A minibinder against a bacterial plasmid stabilization protein

The surface that the binder covered ran along a pair of helices and onto the neighbouring strands of its target, a bacterial plasmid stabilization system protein. It combined nonpolar side chains with many arginines. All structures and binding effects described here were predicted by computation, and none was measured in a laboratory.

Target sequence: MELKWTRKALADLARLHEFPAPVSRQAAARAVQALAKAPTILLSNPRIGEQLFQFAPREVRRILVAQYEVRYEIRDSVIYVLRLWHTREDRA

Starting design, a minibinder of 91 residues: NSSKSSKSEEEKLLENYEKEIPDPEGVKIIFSLNMMYLEGVEKGDIKRLKKGLAEYKRILKERKFEPELRKMLENLIKKVEKVIKELEAAQ

The predicted pose of the binder on its target:
Amino acid sequence: MELKWTRKALADLARLHEFPAPVSRQAAARAVQALAKAPTILLSNPRIGEQLFQFAPREVRRILVAQYEVRYEIRDSVIYVLRLWHTREDRA
Amino acid sequence: NSSKSSKSEEEKLLENYEKEIPDPEGVKIIFSLNMMYLEGVEKGDIKRLKKGLAEYKRILKERKFEPELRKMLENLIKKVEKVIKELEAAQ
């Protein structure tokens, strides 16, 4: 099983360092580093996330990590990190 | 030719993802550079941030990135220059 980041997920990660306006730059950096590492847990347990059946037959799932949501797809023994959001963001 | 007017934001995302993995090695590189930046910011380590800045500029010159990835690296360079300046001013 391999983990890959899409361009959109990478852009989300960069955006989330600036959102919300952080109390400290160091605290924001810690939070985003933790978020960036969190999808690696999927390598040993790919289906721990809740399946989003609106994308069927594609296997799209989500996990919640602290105040963030990670959306990913399992395809051909690859886990694709699709999107990252802060839970205060309105995302369908 | 796809019609995007009737598609949900999630469907548009999945379409974009499929179209935007033309340079997976470039994505890995930009990801690694962002992690290097975040580690330096977390530690407030000006020396590490300066070393990273030199590396980001070198990679920007040596590797051709598609426009969106190139913009991400250019933005990272601007961010780290600002952070270094602020940290030096605080010394």

The binder's second helix lay across the target's Trp5, Leu10, His17 and Gln33. Its first helix and the following loop covered the target's Phe55, Tyr80 and Leu82, while its fourth helix and the preceding loop supplied glutamates to Arg7 and Arg25. Each mutant was made from, and compared with, the best design so far, called the template.

The Phe31Ala mutant was far less likely to bind, by the model. In the binder's second helix, Phe31 had rested against the target's Trp5, Leu10, Leu13 and Ala36. With alanine, no reliable complex was predicted. A methyl group cannot fill the space of an aromatic ring, which suggests that the ring anchored this nonpolar patch.

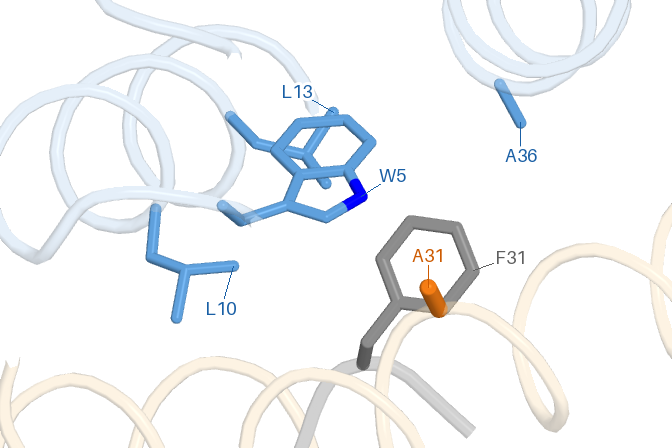
Phe31Ala beside the target's Trp5, Leu10, Leu13 and Ala36, with the old side chain gray, the new one orange and target residues blue. Each close-up shows one of several predicted models, with close polar atoms joined by dashes; the text counts only contacts that most of the models share.

Tyr37Arg and Met72Arg together made predicted binding far less likely. Tyr37, in the second helix, had lain against the target's His17, and Met72, in the fourth, against its Leu10 and Ala11. The model could not place the mutant with confidence. Added positive charge probably suited this arginine-rich surface poorly, although the edits could not be judged separately.

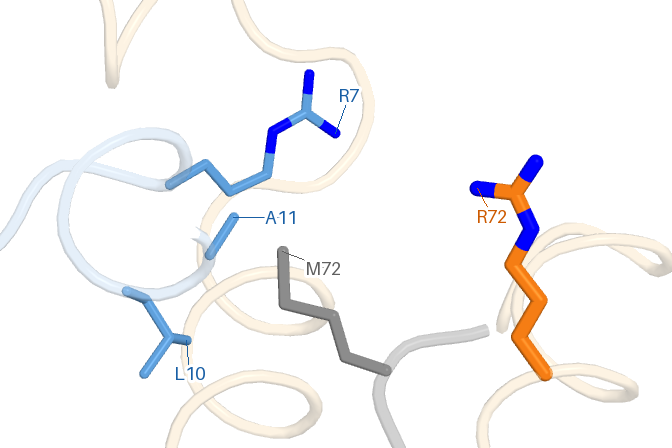
Met72Arg, laid onto the earlier pose, with the target's Arg7, Leu10 and Ala11.

With Lys43Leu, the modelled likelihood of binding stayed about the same. Lys43, in the second helix, had only grazed the target's Gln26, and leucine found no steady partner. The binder shifted, bringing its Lys79 into a hydrogen bond with the target's His17 but drawing its Ile30 away from Leu10. Such gains and losses may have cancelled.

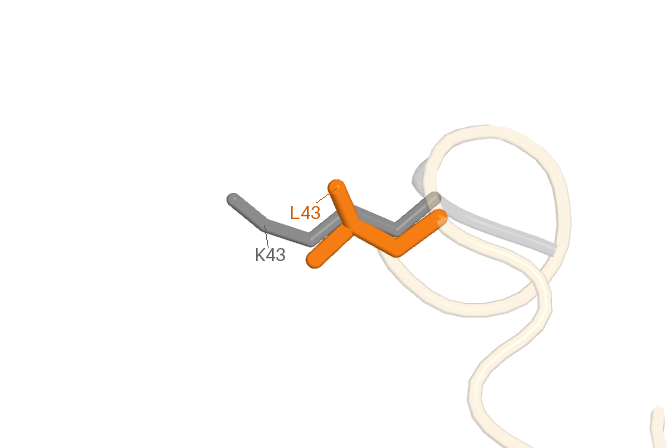
Lys43Leu, with the old binder laid onto the new pose and no target residue close enough to draw.

Leu13Ile, in the binder's first helix, was less likely to bind, by the model. The leucine had leaned on the target's Arg83, whereas isoleucine merely brushed Lys8. The binder moved, and its Ile30 and Phe31 both left the target's Leu10. Isoleucine branches closer to the backbone, and that change of shape may have unsettled the wider interface.

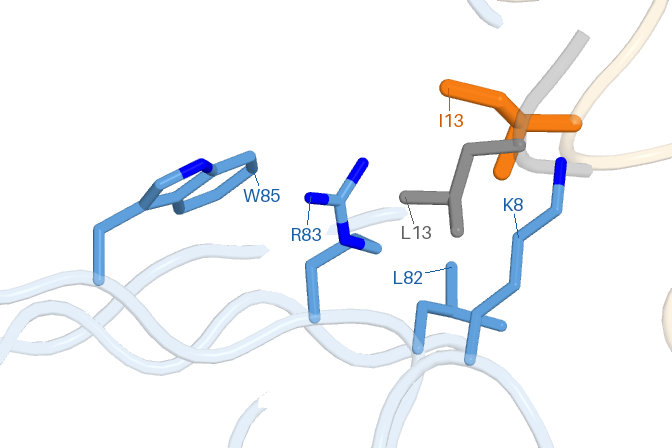
Leu13Ile with the target's Lys8, Leu82, Arg83 and Trp85.

The model judged the Glu39Lys mutant more likely to bind. At this second-helix position, both side chains made only glancing contact with the target's Gln33, and elsewhere the binder's Glu20 ceased to rest against Arg7. The contacts did not explain the gain. This mutant became the template.

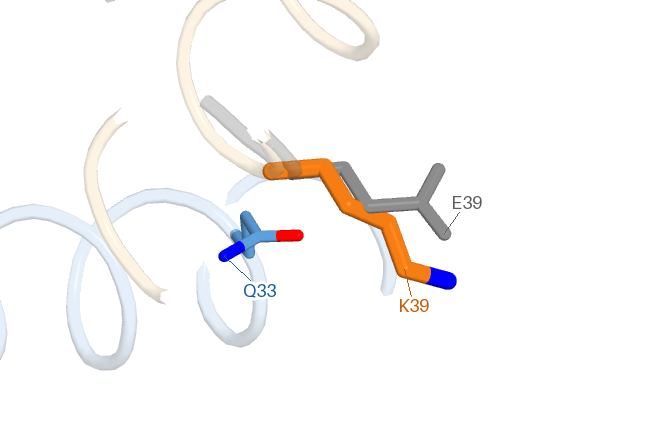
Glu39Lys beside the target's Gln33.

Met35Val left the binder far less likely to bind, by the model. Methionine had stretched from the second helix across the target's Gln33 and Ala36, but valine scarcely reached Ala36. As the binder shifted, its Phe31 lost the target's Leu10 and its Leu38 lost His17. The short, branched side chain apparently could not hold this helix in position.

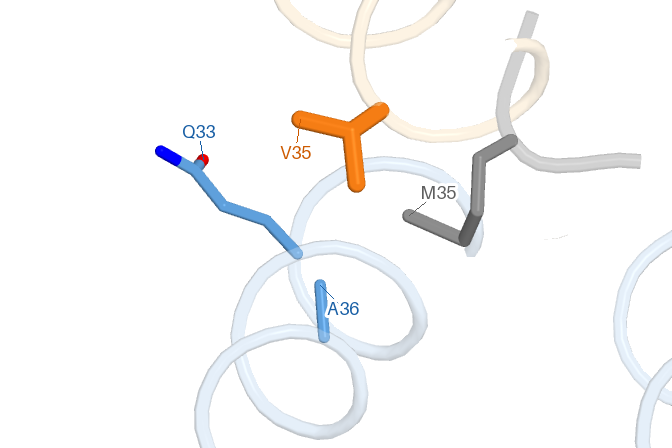
Met35Val with the target's Gln33 and Ala36.

A mutant carrying Val27Ile and Arg70Lys was predicted to be far less likely to bind. In the second helix, Ile27 kept valine's contact with the target's Trp5 and added Leu10, while position 70, in the fourth helix, had no steady partner in either form. The binder settled differently, with its Ile30 and Phe31 off Leu10 and its Tyr37 off His17. That rearrangement may have caused the loss, but it could not be assigned to either edit.

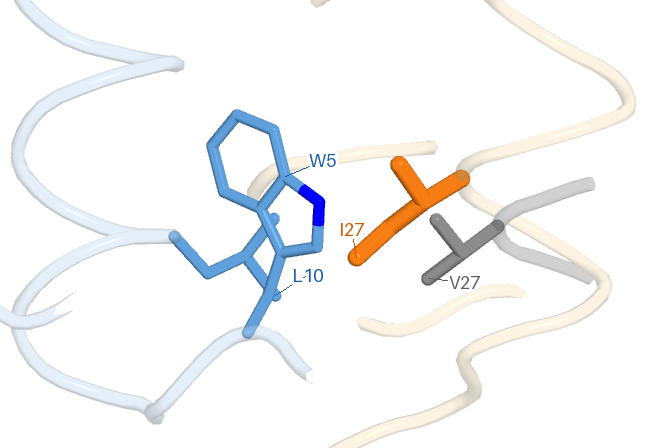
Val27Ile with the target's Trp5 and Leu10, the old binder laid onto the new pose.

Combining Val83Met and Glu86Trp in the fourth helix made binding far less likely in the model. Val83 had lightly touched the target's Arg25, and Glu86 had formed a salt bridge with it. No dependable arrangement emerged for the mutant. Either the lost negative charge or the added bulk could have been responsible.

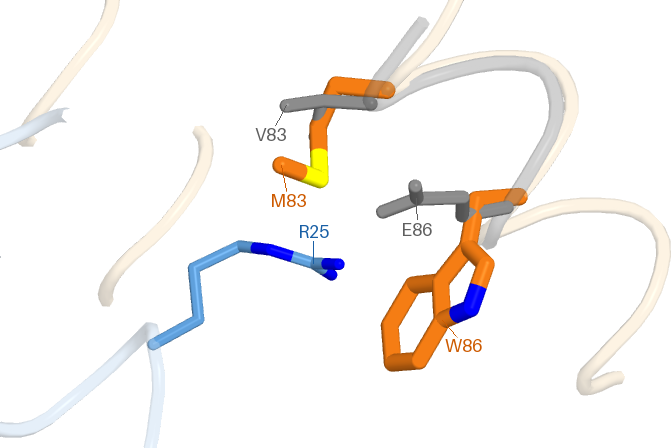
Val83Met and Glu86Trp, laid onto the earlier pose, near the target's Arg25.

The Met35Leu mutant was less likely to bind, by the model. Leucine only skimmed the target's Gln33 and Ala36, against which methionine had fitted closely. Taken with the larger loss for valine, this suggested that the site needed the reach and flexibility of an unbranched chain, beyond nonpolar character alone.

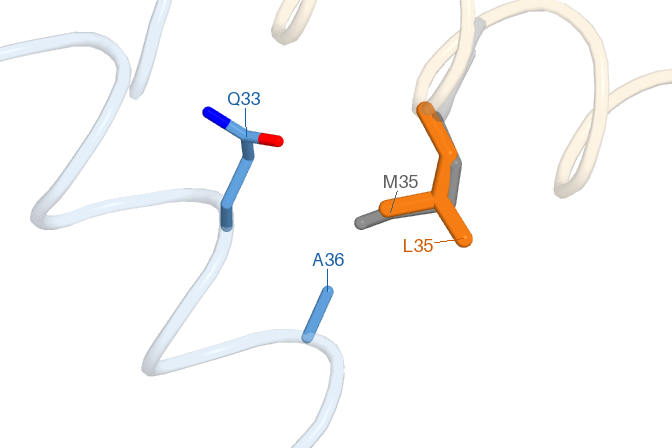
Met35Leu with the target's Gln33 and Ala36.

Asn34Ile raised the predicted likelihood of binding. The asparagine, in the second helix, had made little contact with the target's Leu10 and Ala14. Isoleucine nestled against both and against the target's Leu13, and the binder's Tyr37 gained a hydrogen bond to His17. Replacing a polar amide with hydrocarbon probably extended the nonpolar core around the binder's Phe31. The edit joined Glu39Lys in the template.

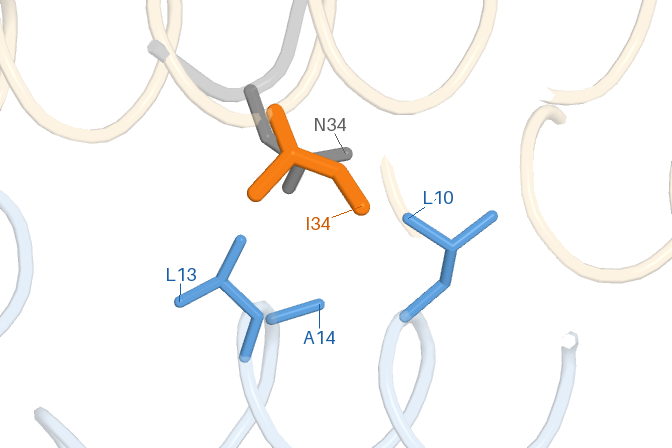
Asn34Ile with the target's Leu10, Leu13 and Ala14.

Val27Ile paired with Glu42Asp was about as likely to bind as the template, by the model. Ile27 added the target's Trp5 and Arg7 to valine's contact with Leu10, without evident benefit. Farther along the second helix, Asp42 preserved glutamate's salt bridge with the target's Arg30, its hydrogen bond to Gln33 and a backbone hydrogen bond with Gln26. The shorter acid seemed able to do the same work.

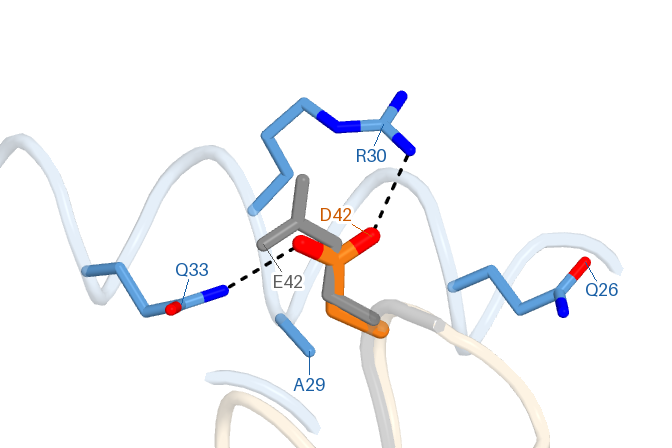
Glu42Asp with the target's Gln26, Ala29, Arg30 and Gln33.

For Lys12Glu, the predicted chance of binding was essentially unchanged. Lysine at this first-helix position had no lasting contact with the target, and glutamate just brushed its Lys8. The opposite charges formed no salt bridge, which may explain why the reversal achieved so little.

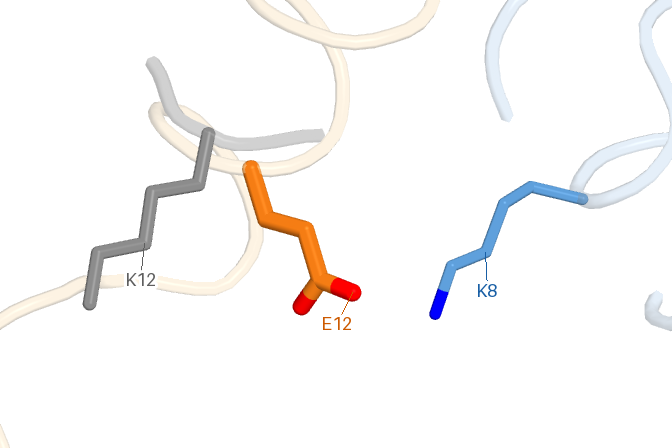
Lys12Glu near the target's Lys8.

The Glu42Gln mutant was less likely to bind, by the model. Glutamine retained the hydrogen bonds with the target's Gln26 and Gln33 and still lay against Arg30, but the salt bridge was gone. Since glutamine is nearly the same shape as glutamate, and the aspartate mutant had held its ground, negative charge appeared to be the useful property.

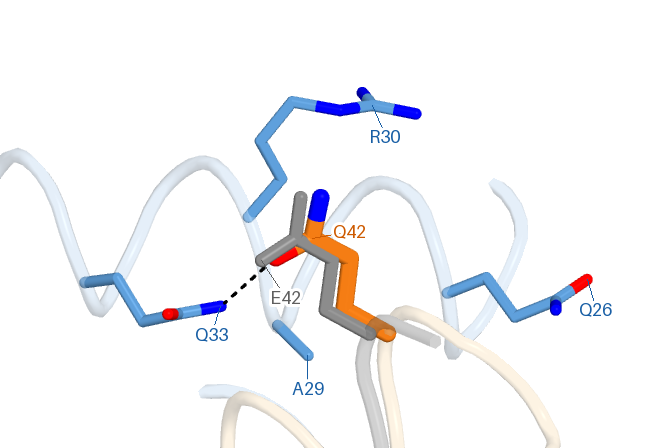
Glu42Gln with the target's Gln26, Ala29, Arg30 and Gln33.

Glu11Asp and Leu14Phe, both in the first helix, left predicted binding about as likely as before. Asp11 gave up glutamate's faint contact with the target's Phe55. Phe14 kept leucine's contacts with the target's Phe55 and Leu82 and reached Arg58, adding a backbone hydrogen bond there, while the binder's Tyr17 lost Thr6. The site seemed to have room for a ring, though the pair brought no net gain.

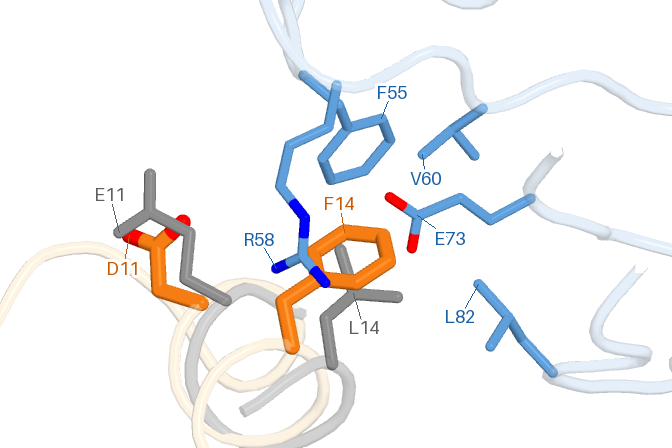
Leu14Phe and Glu11Asp with the target's Phe55, Arg58 and Leu82.

The model found the mutant with Leu14Ile and Val27Ile neither more nor less likely to bind. Ile14 lost the target's Phe55, kept Leu82 and gained a backbone hydrogen bond with Arg58. Ile27 lay against the target's Leu10, as valine had. Both positions appeared to tolerate some variation in nonpolar shape on this template.

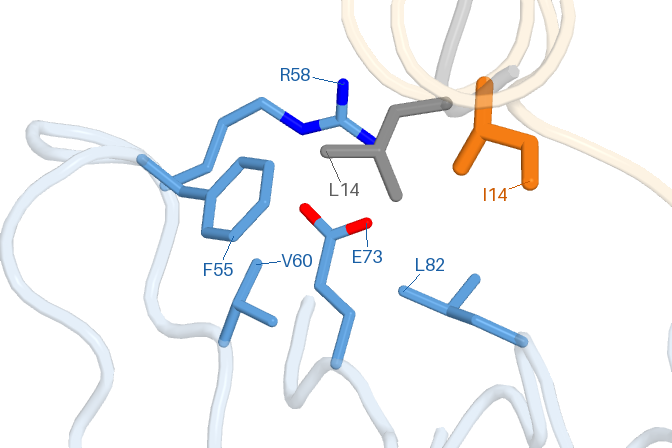
Leu14Ile with the target's Phe55, Arg58 and Leu82.

Lys43Leu together with Ala54Ser was more likely to bind, by the model. Leu43, like lysine, only grazed the target's Gln26, and position 54, in the third helix, made no steady contact before or after. The contacts offered no explanation. Lys43Leu alone had been neutral, but on an earlier template, so neither edit could be given the credit. Both were carried into the template.

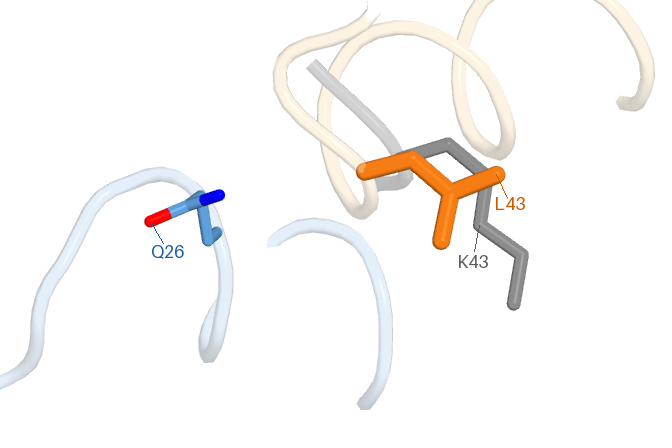
Lys43Leu near the target's Gln26.

Ile21Asn made little difference to the modelled likelihood of binding. In the loop after the first helix, isoleucine had rested on the target's Lys4 and Tyr80, whereas asparagine only brushed Arg7. The binder's Glu42 also lost its salt bridge with Arg30. The contacts did not show why these losses were tolerated, a reminder that one predicted interaction need not decide an outcome.

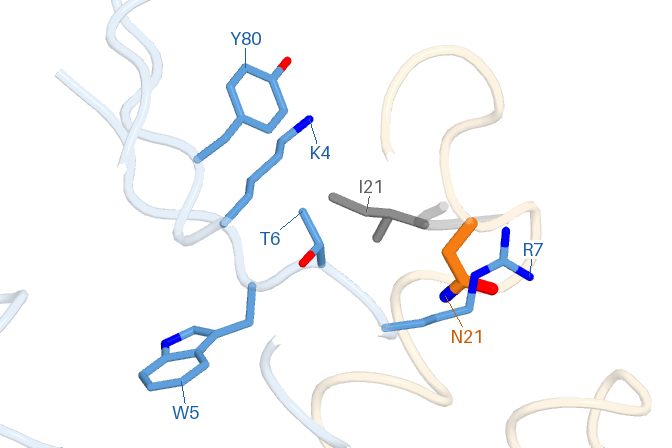
Ile21Asn with the target's Lys4, Arg7 and Tyr80.

With Glu42Tyr, the binder was far less likely to bind, by the model. The links to the target's Gln26, Arg30 and Gln33 disappeared, and tyrosine lay instead against its Ala21, Ala28 and Val32. The binder shifted, pulling its Phe31 and Ile34 off the target's Leu10. A bulky, uncharged ring apparently could not occupy the acid's polar site.

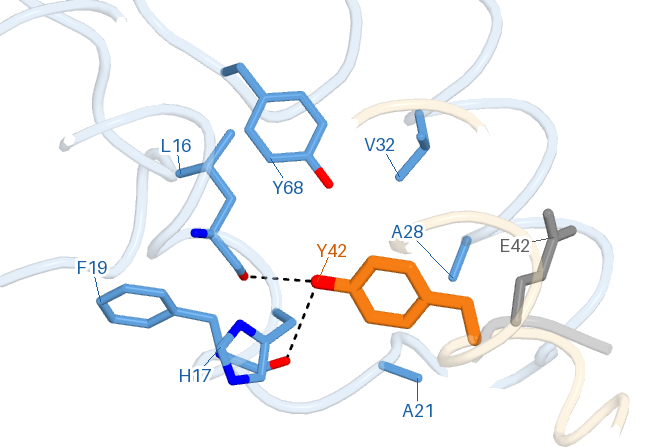
Glu42Tyr with the target's Ala21, Ala28 and Val32, the old binder laid onto the new pose.

The best design overall carried Asn34Ile, Glu39Lys, Lys43Leu and Ala54Ser. By the model, it was far more likely to bind than the starting design, and its interface was predicted with confidence.

Final design: NSSKSSKSEEEKLLENYEKEIPDPEGVKIIFSLIMMYLKGVELGDIKRLKKGLSEYKRILKERKFEPELRKMLENLIKKVEKVIKELEAAQ

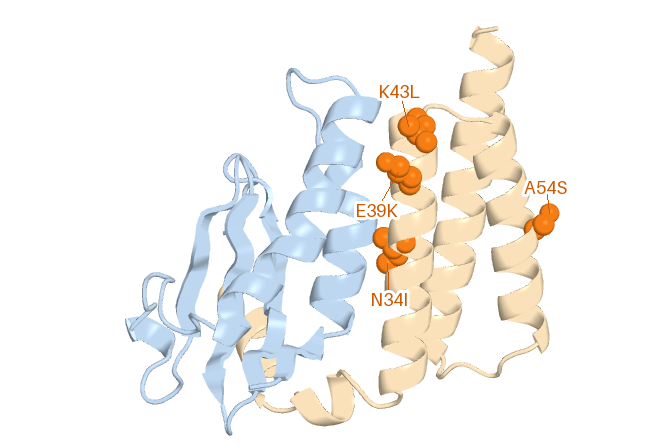
The final complex, with the target pale blue, the binder pale orange and the side chains that differ from the start as orange spheres.

The predictions favored an interface carried by the binder's second helix. They called for a large nonpolar side chain at position 31 and isoleucine at 34, together covering the target's Trp5, Leu10, Leu13 and Ala14. They also favored methionine at 35, across the target's Gln33 and Ala36, and an acid at 42, facing Arg30. In the first helix, leucine was preferred to isoleucine at 13, while 14 accepted several nonpolar shapes. The binder's Tyr37, Met72, Val83 and Glu86 seemed worth keeping, although they were changed only in pairs. Lys39, Leu43 and Ser54 accompanied gains that their contacts did not explain.

The predictions disfavored shrinking Phe31, branching position 35, putting an uncharged residue at 42, introducing arginines at 37 and 72 together, and crowding the target's Arg25 with bulky neutral groups. Shifts that pulled the binder's Phe31 away from the target's Leu10 consistently went with a lower predicted likelihood of binding.